# Nanobody substitutions against a cyanovirin-N domain-containing protein

The target is a cyanovirin-N domain-containing protein from Oscillatoriales.

Target sequence: MNKMTKLGNILKKTMKLMSLLALIFSLYQFPALAGDFSKTCKNISLENETIVEAQCKRISGNFVPAAVNLNNCIENRNGGLRFGGDKFIFTCKPPLLYDETGLTASCRNYDGNYVPSLLNLDEGITNNDGLLECD

Starting nanobody, numbered sequentially along the chain: QVQLVESGGGLVQAGGSLRLSCAASRSISSRNLMGWYRQAPGKQRELVADILLSSFTKYADSVKGRFTIARDNAKNTAYLQMNSLKPEDTAVYYCNARNIFIDLPDLWGQGTQVTVSS

Backbone model:
């Protein structure tokens, strides 16, 4: 009978459990490190069709005015709003905010038809010490 | 003519659950926002929850964490799961469907009564 094999299996199981707990603890400690500007900003609005304006909390705890131009970081790809491009406003109308963080618009696809699209702005906008930035 | 029909209302004890359904008689793809409103006696109709397209949701503060809205576009149906019901949730619940981009008439159901006894 190999008692060292049983001990090795117990140690592997406990190490897997500790790794899972560490992963859960890491997610709890650092929820949504990138993006999630809405958790630290208030009075979020869309101005001039492309400008997100808000009052955003600095590391110091003070709220300051902040803005970001979505036309510099959001594209329309085949009727779908996406981060990582630009110039969505030329093929999407009218842009609206739904529930503060949902950018929605009717966007032109490759067939020339306008289709509704929604992009969660918390997936790609970060409050960086009171400065709104596209990721 | 498209009709919205609510079902699933009724009488339930406080702490109980109900699931409301709102079925359209035919495709409502022209309405990208579906939602539930409620009206208690002597009060104004208020938004309970709505869902845009099929994924982005909004809830009244009084129901957050207790109610969940979902939409099945293939069935032209919206659902409201209501958990941890309180007497204050007693109202007639109305289904609504609309387009947020263009001016189409809203579609409304006839309403279903939800009564929560203490």
């Amino acid at each position: 009978m190999n008692k060292m094999t049983k001990l090795g299996n117990i140690l592997k199981k406990t190490m897997k459990l500790m790794s899972l707990l560490a992963l859960i603890f890491s997610l709890y400690q650092f929820p949504a490190l990138a993006g999630d500007f809405s958790k630290t900003c208030k009075n979020i609005s869309l101005e001039n069709e492309t400008i997100v304006e808000a009052q955003c909390k600095r590391i110091s705890g003070n709220f300051v005015p902040a803005a970001v131009n979505l036309n510099n970081c959001i594209e329309n790809r085949n009727g779908g709003l996406r981060f990582g491009g630009d110039k969505f406003i030329f093929t999407c109308k009218p842009p609206l905010l739904y529930d503060e963080t949902g950018l929605t618009a009717s966007c032109r696809n490759y067939d020339g038809n306008y289709v509704p699209s929604l992009l969660n702005l918390d997936e790609g906008i970060t409050n960086n010490d009171g400065l709104l930035e596209c990721d | 003519q498209v009709q919205l029909v609510e079902s699933g209302g009724g009488l339930v004890q406080a702490g109980g659950s109900l699931r409301l359904s709102c079925a359209a008689s035919r495709s409502i793809s022209s309405r990208n926002l579906m939602g539930w409103y409620r009206q208690a006696p002597g009060k104004q109709r208020e938004l309970v929850a709505d869902i845009l397209l099929s994924s982005f949701t909004k809830y009244a503060d009084s129901v957050k964490g207790r109610f969940t809205i979902a939409r099945d576009n293939a069935k032209n149906t919206a659902y409201l799961q209501m958990n941890s019901l309180k007497p204050e949730d007693t109202a007639v619940y109305y289904c609504n469907a609309r387009n947020i981009f263009i001016d189409l008439p809203d579609l409304w159901g006839q309403g279903t009564q939800v009564t929560v006894s203490s």

All structures and binding effects described here are predicted by computation, and none is measured.

## Trial 1: Leu52 to Ile and Phe101 to Met

What happens when the binder takes a leucine isomer in CDR2 and trades a ring for a flexible chain in CDR3?

Result: Predicted affinity falls sharply, and the starting design remains the incumbent. Binder Leu52 rests against target Tyr98, Thr104 and Leu118, while Phe101 covers target Pro94, Leu96, Thr104, Ala105 and Pro116. The variant has no reliable modelled placement, and either substitution could be responsible.

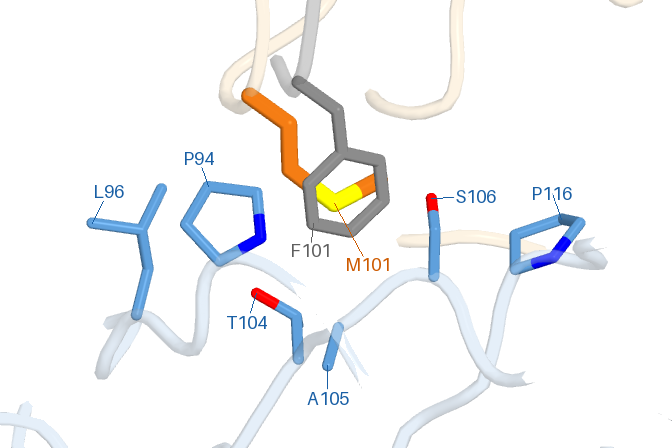
Binder Phe101 to Met near target Leu96, Thr104 and Pro116, with the old side chain gray, the new one orange and target residues blue. In every panel, a dashed line is a polar contact in that particular model; the discussion ignores those that don't recur across predictions.

## Trial 2: Leu52 to Phe and Phe56 to Trp

How does the binder fare with larger, aromatic side chains at these CDR2 positions?

Result: Predicted affinity rises, and both substitutions enter the incumbent. Phe52 keeps the leucine's partners. Trp56 retains target Tyr98, Gly102, Leu118 and Asn120 and adds Thr101, although a backbone hydrogen bond to Tyr98 disappears. Broader rings may cover these target strands more fully, but neither substitution is tested alone.

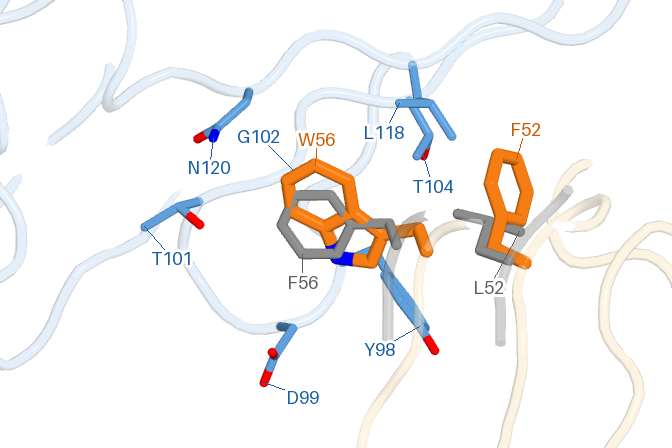
Binder Leu52 to Phe and Phe56 to Trp beside target Tyr98, Thr101, Thr104 and Leu118.

## Trial 3: Ile51 to Tyr, Ser55 to Leu and Phe101 to Ile

What follows from adding bulk in CDR2 while putting a branched aliphatic residue in CDR3?

Result: Predicted affinity falls steeply, so the incumbent stands. Binder Ile51 only grazes target Tyr98, and Ser55 has no lasting target contact, whereas Phe101 lies across the patch around target Leu96 and Pro116. Isoleucine may fit there poorly, or the other substitutions may distort CDR2. Without a dependable model of the complex, the cause stays open.

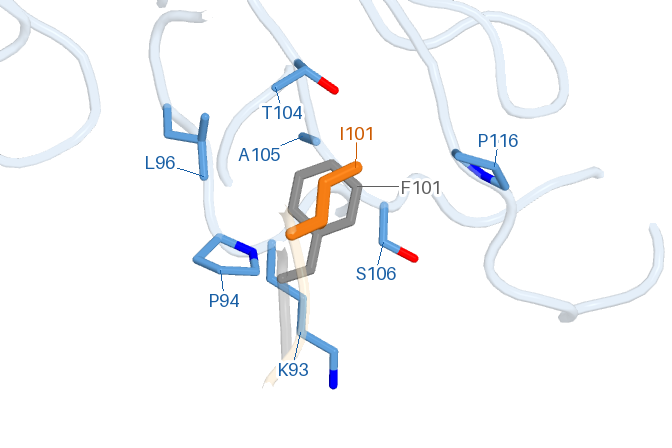
Binder Phe101 to Ile with target Pro94, Leu96, Thr104 and Pro116.

## Trial 4: Leu53 to Phe

Does a ring in place of this CDR2 leucine help or hurt?

Result: There is a large fall in predicted affinity, and Leu53 stays. The leucine leans on target Pro116, while the phenylalanine variant cannot be placed with confidence. Aromatic rings often stack well on proline, so the problem here may be the available space.

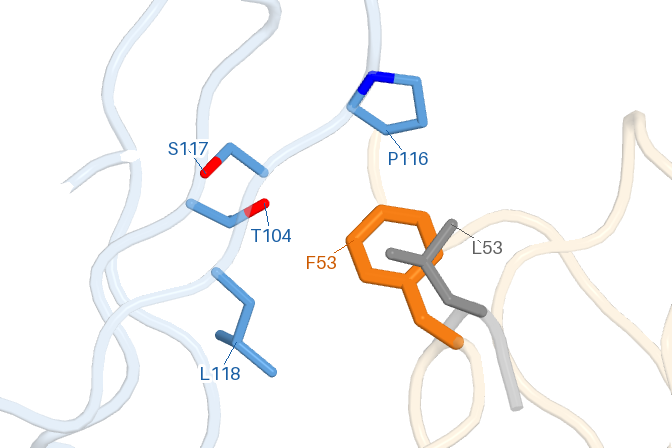
Binder Leu53 to Phe near target Pro116, Ser117 and Leu118.

## Trial 5: Phe52 to Tyr

What does adding a hydroxyl to this CDR2 ring do?

Result: Predicted affinity falls far below the incumbent's, and the substitution is dropped. Phe52 sits against target Tyr98, Thr104 and Leu118, but the variant yields no trustworthy binding arrangement. Burying a hydroxyl is costly without a well-placed partner, which it may lack in this version of the binder.

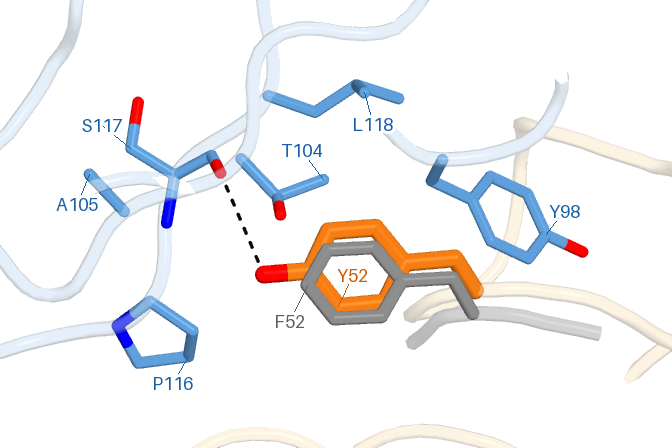
Binder Phe52 to Tyr among target Tyr98, Thr104 and Leu118.

## Trial 6: Thr57 to Ala

How does trimming this CDR2 side chain to a methyl group affect the design?

Result: Predicted affinity rises, and Ala57 is carried forward. Both residues merely brush target Tyr98 and Asp99. The difference appears next door, where binder Trp56 now touches Asp99 and hydrogen-bonds to it. The benefit is probably indirect, with alanine letting the tryptophan settle more favorably.

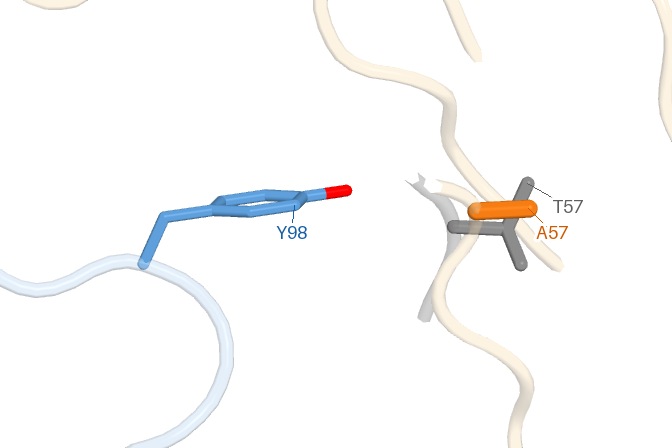
Binder Thr57 to Ala beside target Tyr98.

## Trial 7: Ile51 to Phe, Ala57 to Asp and Phe101 to Trp

What comes of a new ring and an acid in CDR2, combined with a larger ring in CDR3?

Result: Predicted affinity falls heavily, leaving the incumbent unchanged. Trp101 keeps the phenylalanine's partners, reaches target Ser106 and hydrogen-bonds to Thr104, while binder position 51 still skims target Tyr98. Asp57 loses its light touch on Tyr98 and remains near target Asp99, so repulsion between the acids is one possible cause. Extra contacts evidently do not guarantee a better prediction.

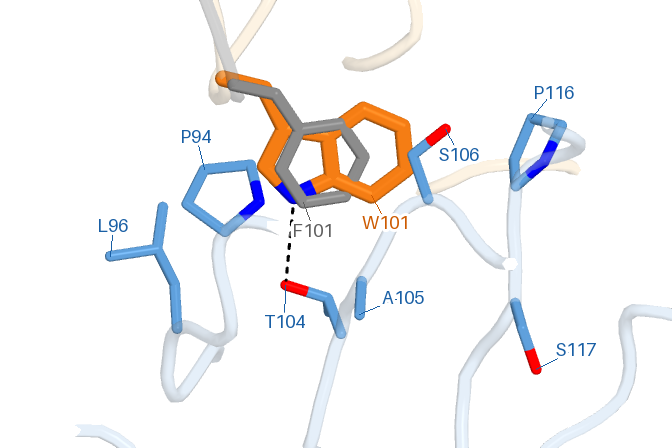
Binder Phe101 to Trp with target Leu96, Thr104, Ser106 and Pro116.

## Trial 8: Leu33 to Glu, Asp50 to Glu and Phe52 to Leu

How does the binder respond to a charge in CDR1, plus a longer acid and the original leucine in CDR2?

Result: A steep fall in predicted affinity keeps the incumbent in place. All three replaced residues touch target Tyr98, and Asp50 also hydrogen-bonds to it. The variant has no reliable placement, plausibly because the combined changes in charge and shape disrupt the cradle around that tyrosine.

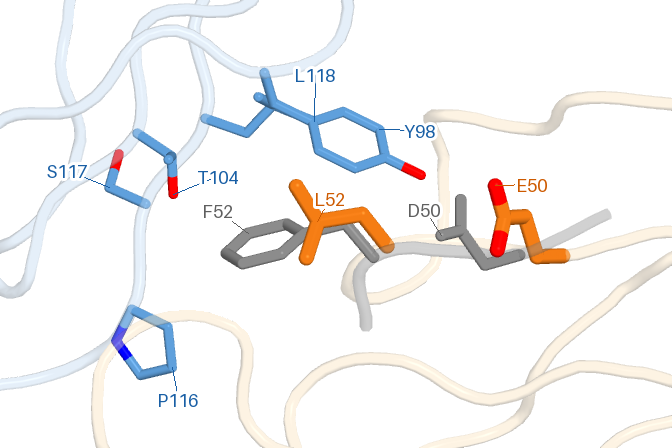
Binder Asp50 to Glu and Phe52 to Leu near target Tyr98, Thr104 and Leu118.

## Trial 9: Asn32 to Thr, Trp56 to Met and Ala57 to Thr

What if threonine enters CDR1 and returns to CDR2, while methionine replaces the CDR2 tryptophan?

Result: Predicted affinity falls sharply, and none of the substitutions is kept. Binder Asn32 makes no persistent target contact, but Trp56 spans target Tyr98, Asp99, Thr101, Gly102, Leu118 and Asn120. No convincing complex emerges. Losing the broad ring and its hydrogen bond is a likely contributor, as is undoing the helpful Ala57.

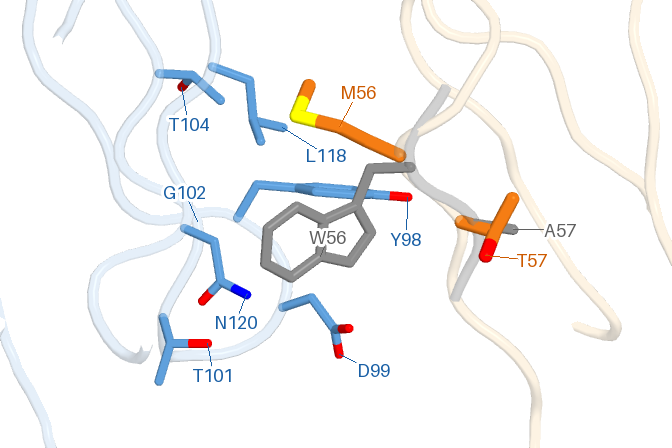
Binder Trp56 to Met and Ala57 to Thr, laid onto the earlier design's pose near target Tyr98, Asp99 and Leu118.

## Trial 10: Phe52 to Tyr and Leu53 to Phe

How do these neighboring CDR2 substitutions behave together, with Ala57 present?

Result: Predicted affinity falls by a wide margin, and the incumbent holds. The replaced pair covers target Tyr98, Thr104, Pro116 and Leu118, whereas the variant's position on the target is uncertain. Adjacent rings may crowd each other, although each substitution was already unfavorable alone.

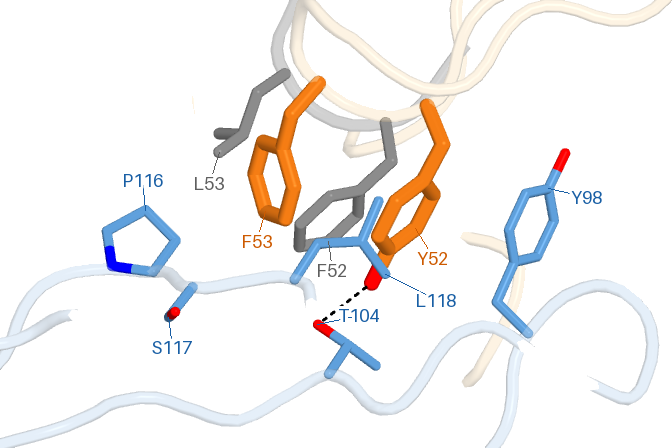
Binder Phe52 to Tyr and Leu53 to Phe beside target Tyr98, Thr104, Pro116 and Leu118.

## Trial 11: Phe52 to Tyr, Ile100 to Leu and Phe101 to Leu

What happens when the CDR2 tyrosine comes with two leucines in CDR3?

Result: Predicted affinity rises greatly, and all three substitutions join the incumbent. Tyr52 keeps the phenylalanine's contacts and adds a hydrogen bond to target Thr104. Binder position 100 moves from Thr104 to target Leu96 and Tyr98. Leu101 gives up target Pro94 but holds Leu96, Thr104, Ala105 and Pro116, and binder Leu53 gains target Leu118.

Since tyrosine fares badly in trials 5 and 10, its value seems to depend on its surroundings. The CDR3 leucines may open room for its hydroxyl at Thr104, though the gain can be credited only to the combination.

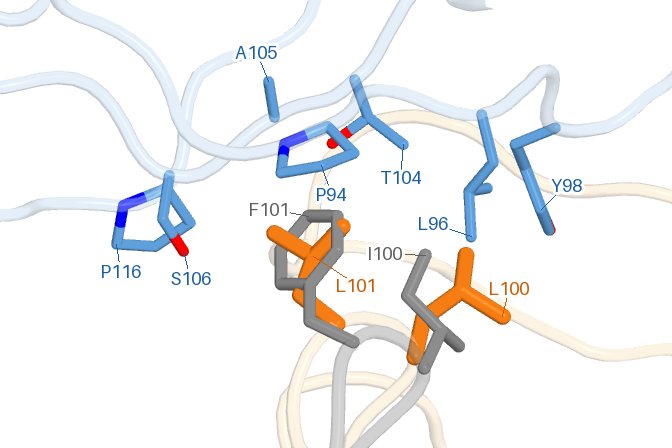
Binder Ile100 to Leu and Phe101 to Leu with target Leu96, Tyr98, Thr104 and Pro116.

## Trial 12: Lys58 to Tyr

What is the effect of exchanging this positive CDR2 side chain for a neutral ring?

Result: Predicted affinity falls, so Lys58 remains. Lysine lies along target Tyr98 and Asp99, while tyrosine touches only Asp99. The lost contact may explain the decline, and a positive charge near that acid may also be useful, even with no salt bridge modelled.

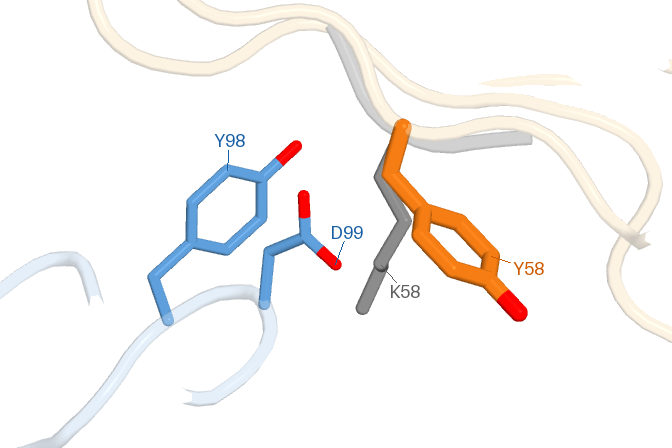
Binder Lys58 to Tyr beside target Tyr98 and Asp99.

## Trial 13: Tyr52 to Leu and Trp56 to Phe

How do the starting residues at these CDR2 positions perform alongside the new CDR3?

Result: Predicted affinity falls a long way, and the incumbent is retained. Leu52 touches the same target residues but cannot supply the hydroxyl's hydrogen bond to Thr104. Phe56 picks up target Thr101 while losing Asp99 and the hydrogen bonds to Asp99 and Tyr98. Elsewhere, binder Asp50 loses its backbone hydrogen bond to Tyr98, and Leu101 leaves target Pro116, suggesting that the larger pair helps seat the whole interface.

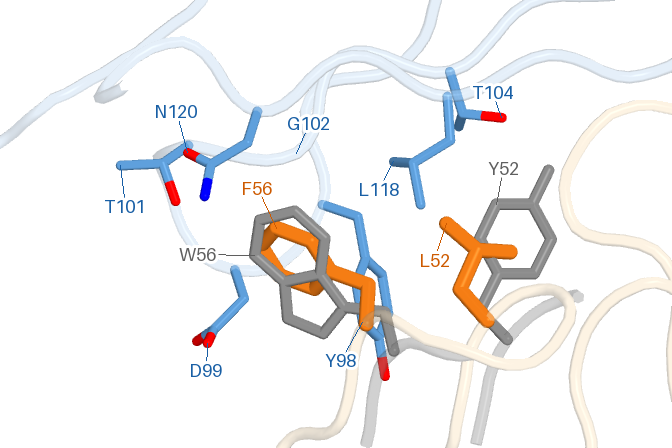
Binder Tyr52 to Leu and Trp56 to Phe among target Tyr98, Asp99, Thr104 and Leu118.

## Trial 14: Tyr52 to Asn

What does a small polar amide do at this CDR2 position?

Result: The fall in predicted affinity is large, and Tyr52 stays. The variant lacks a dependable binding geometry. Asparagine can form hydrogen bonds, but it is probably too short and polar to replace a ring that meets target Tyr98 and Leu118 while bonding to Thr104.

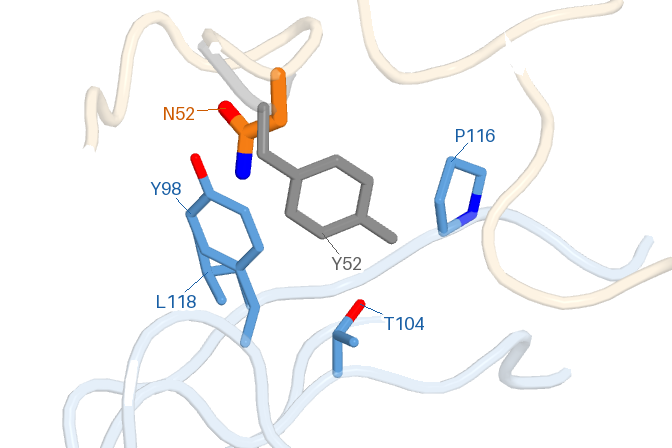
Binder Tyr52 to Asn, laid onto the earlier design's pose near target Tyr98, Thr104 and Leu118.

## Trial 15: Asp50 to Tyr, Tyr52 to His and Lys58 to Arg

What follows when CDR2 swaps an acid for a ring, shrinks another ring and takes a different basic residue?

Result: Predicted affinity falls steeply, and the incumbent stands. The modelled binder shifts to a different pose, in which none of these positions holds target Tyr98. Tyr50 meets target Glu53, Gln55 and Pro65, hydrogen-bonding to Glu53, and His52 has no stable partner. Arg58 forms salt bridges with target Glu47 and Glu53 and a hydrogen bond to Ser45. These interactions apparently fail to replace the original ones.

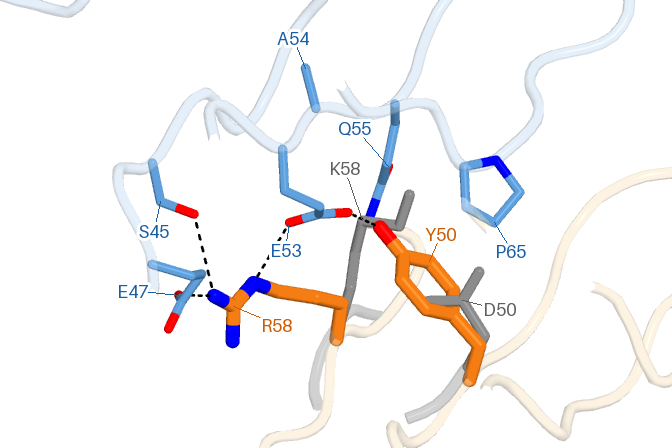
Binder Asp50 to Tyr and Lys58 to Arg near target Ser45, Glu47, Glu53 and Gln55, with the old binder laid onto the new pose.

## Trial 16: Trp56 to Val

How does a compact, branched side chain compare with this CDR2 tryptophan?

Result: Predicted affinity falls sharply, so Trp56 is kept. Valine preserves contact with target Tyr98 and Leu118 and the backbone hydrogen bond to Tyr98, but no longer reaches Asp99, Gly102 or Asn120. Binder Leu53 also loses Leu118. Hydrophobic character alone seems insufficient without tryptophan's reach and its hydrogen bond to Asp99.

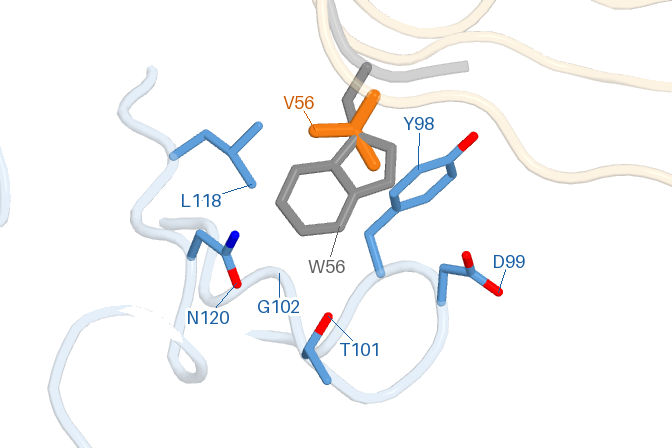
Binder Trp56 to Val with target Tyr98, Asp99, Gly102, Leu118 and Asn120.

## The final design

The best design is that of trial 11, with predicted affinity far above the start and a confidently modelled interface. Its net substitutions are Leu52 to Tyr, Phe56 to Trp, Thr57 to Ala, Ile100 to Leu and Phe101 to Leu.

Final sequence: QVQLVESGGGLVQAGGSLRLSCAASRSISSRNLMGWYRQAPGKQRELVADIYLSSWAKYADSVKGRFTIARDNAKNTAYLQMNSLKPEDTAVYYCNARNLLIDLPDLWGQGTQVTVSS

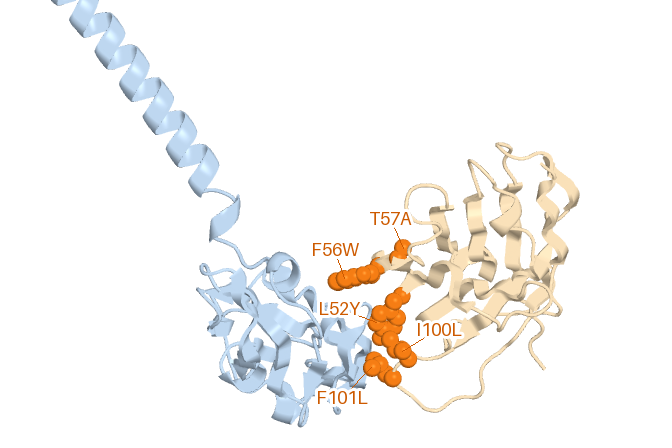
The final complex, with the target pale blue, the binder pale orange and side chains that differ from the start as orange spheres.

## What the predictions favor

The predictions favor a binder that surrounds target Tyr98 and covers the neighboring Leu96, Thor104, Pro116 and Leu118. CDR2 carries most of the interface. It does best with a broad, hydrogen-bonding tryptophan at 56, a small alanine at 57, leucine at 53 and lysine at 58. Position 52 suits an aromatic ring, with tyrosine favored only in the design that also has leucines at 100 and 101. Binder Leu33 and Asp50 supply nonpolar contact and hydrogen bonds to Tyr98, respectively, although neither is varied alone.

The predictions argue against shrinking position 56, placing a small polar residue at 52, or adding rings at 53 or 58. New acids near target Tyr98 and Asp99 also look unfavorable, though that evidence comes only from combined substitutions.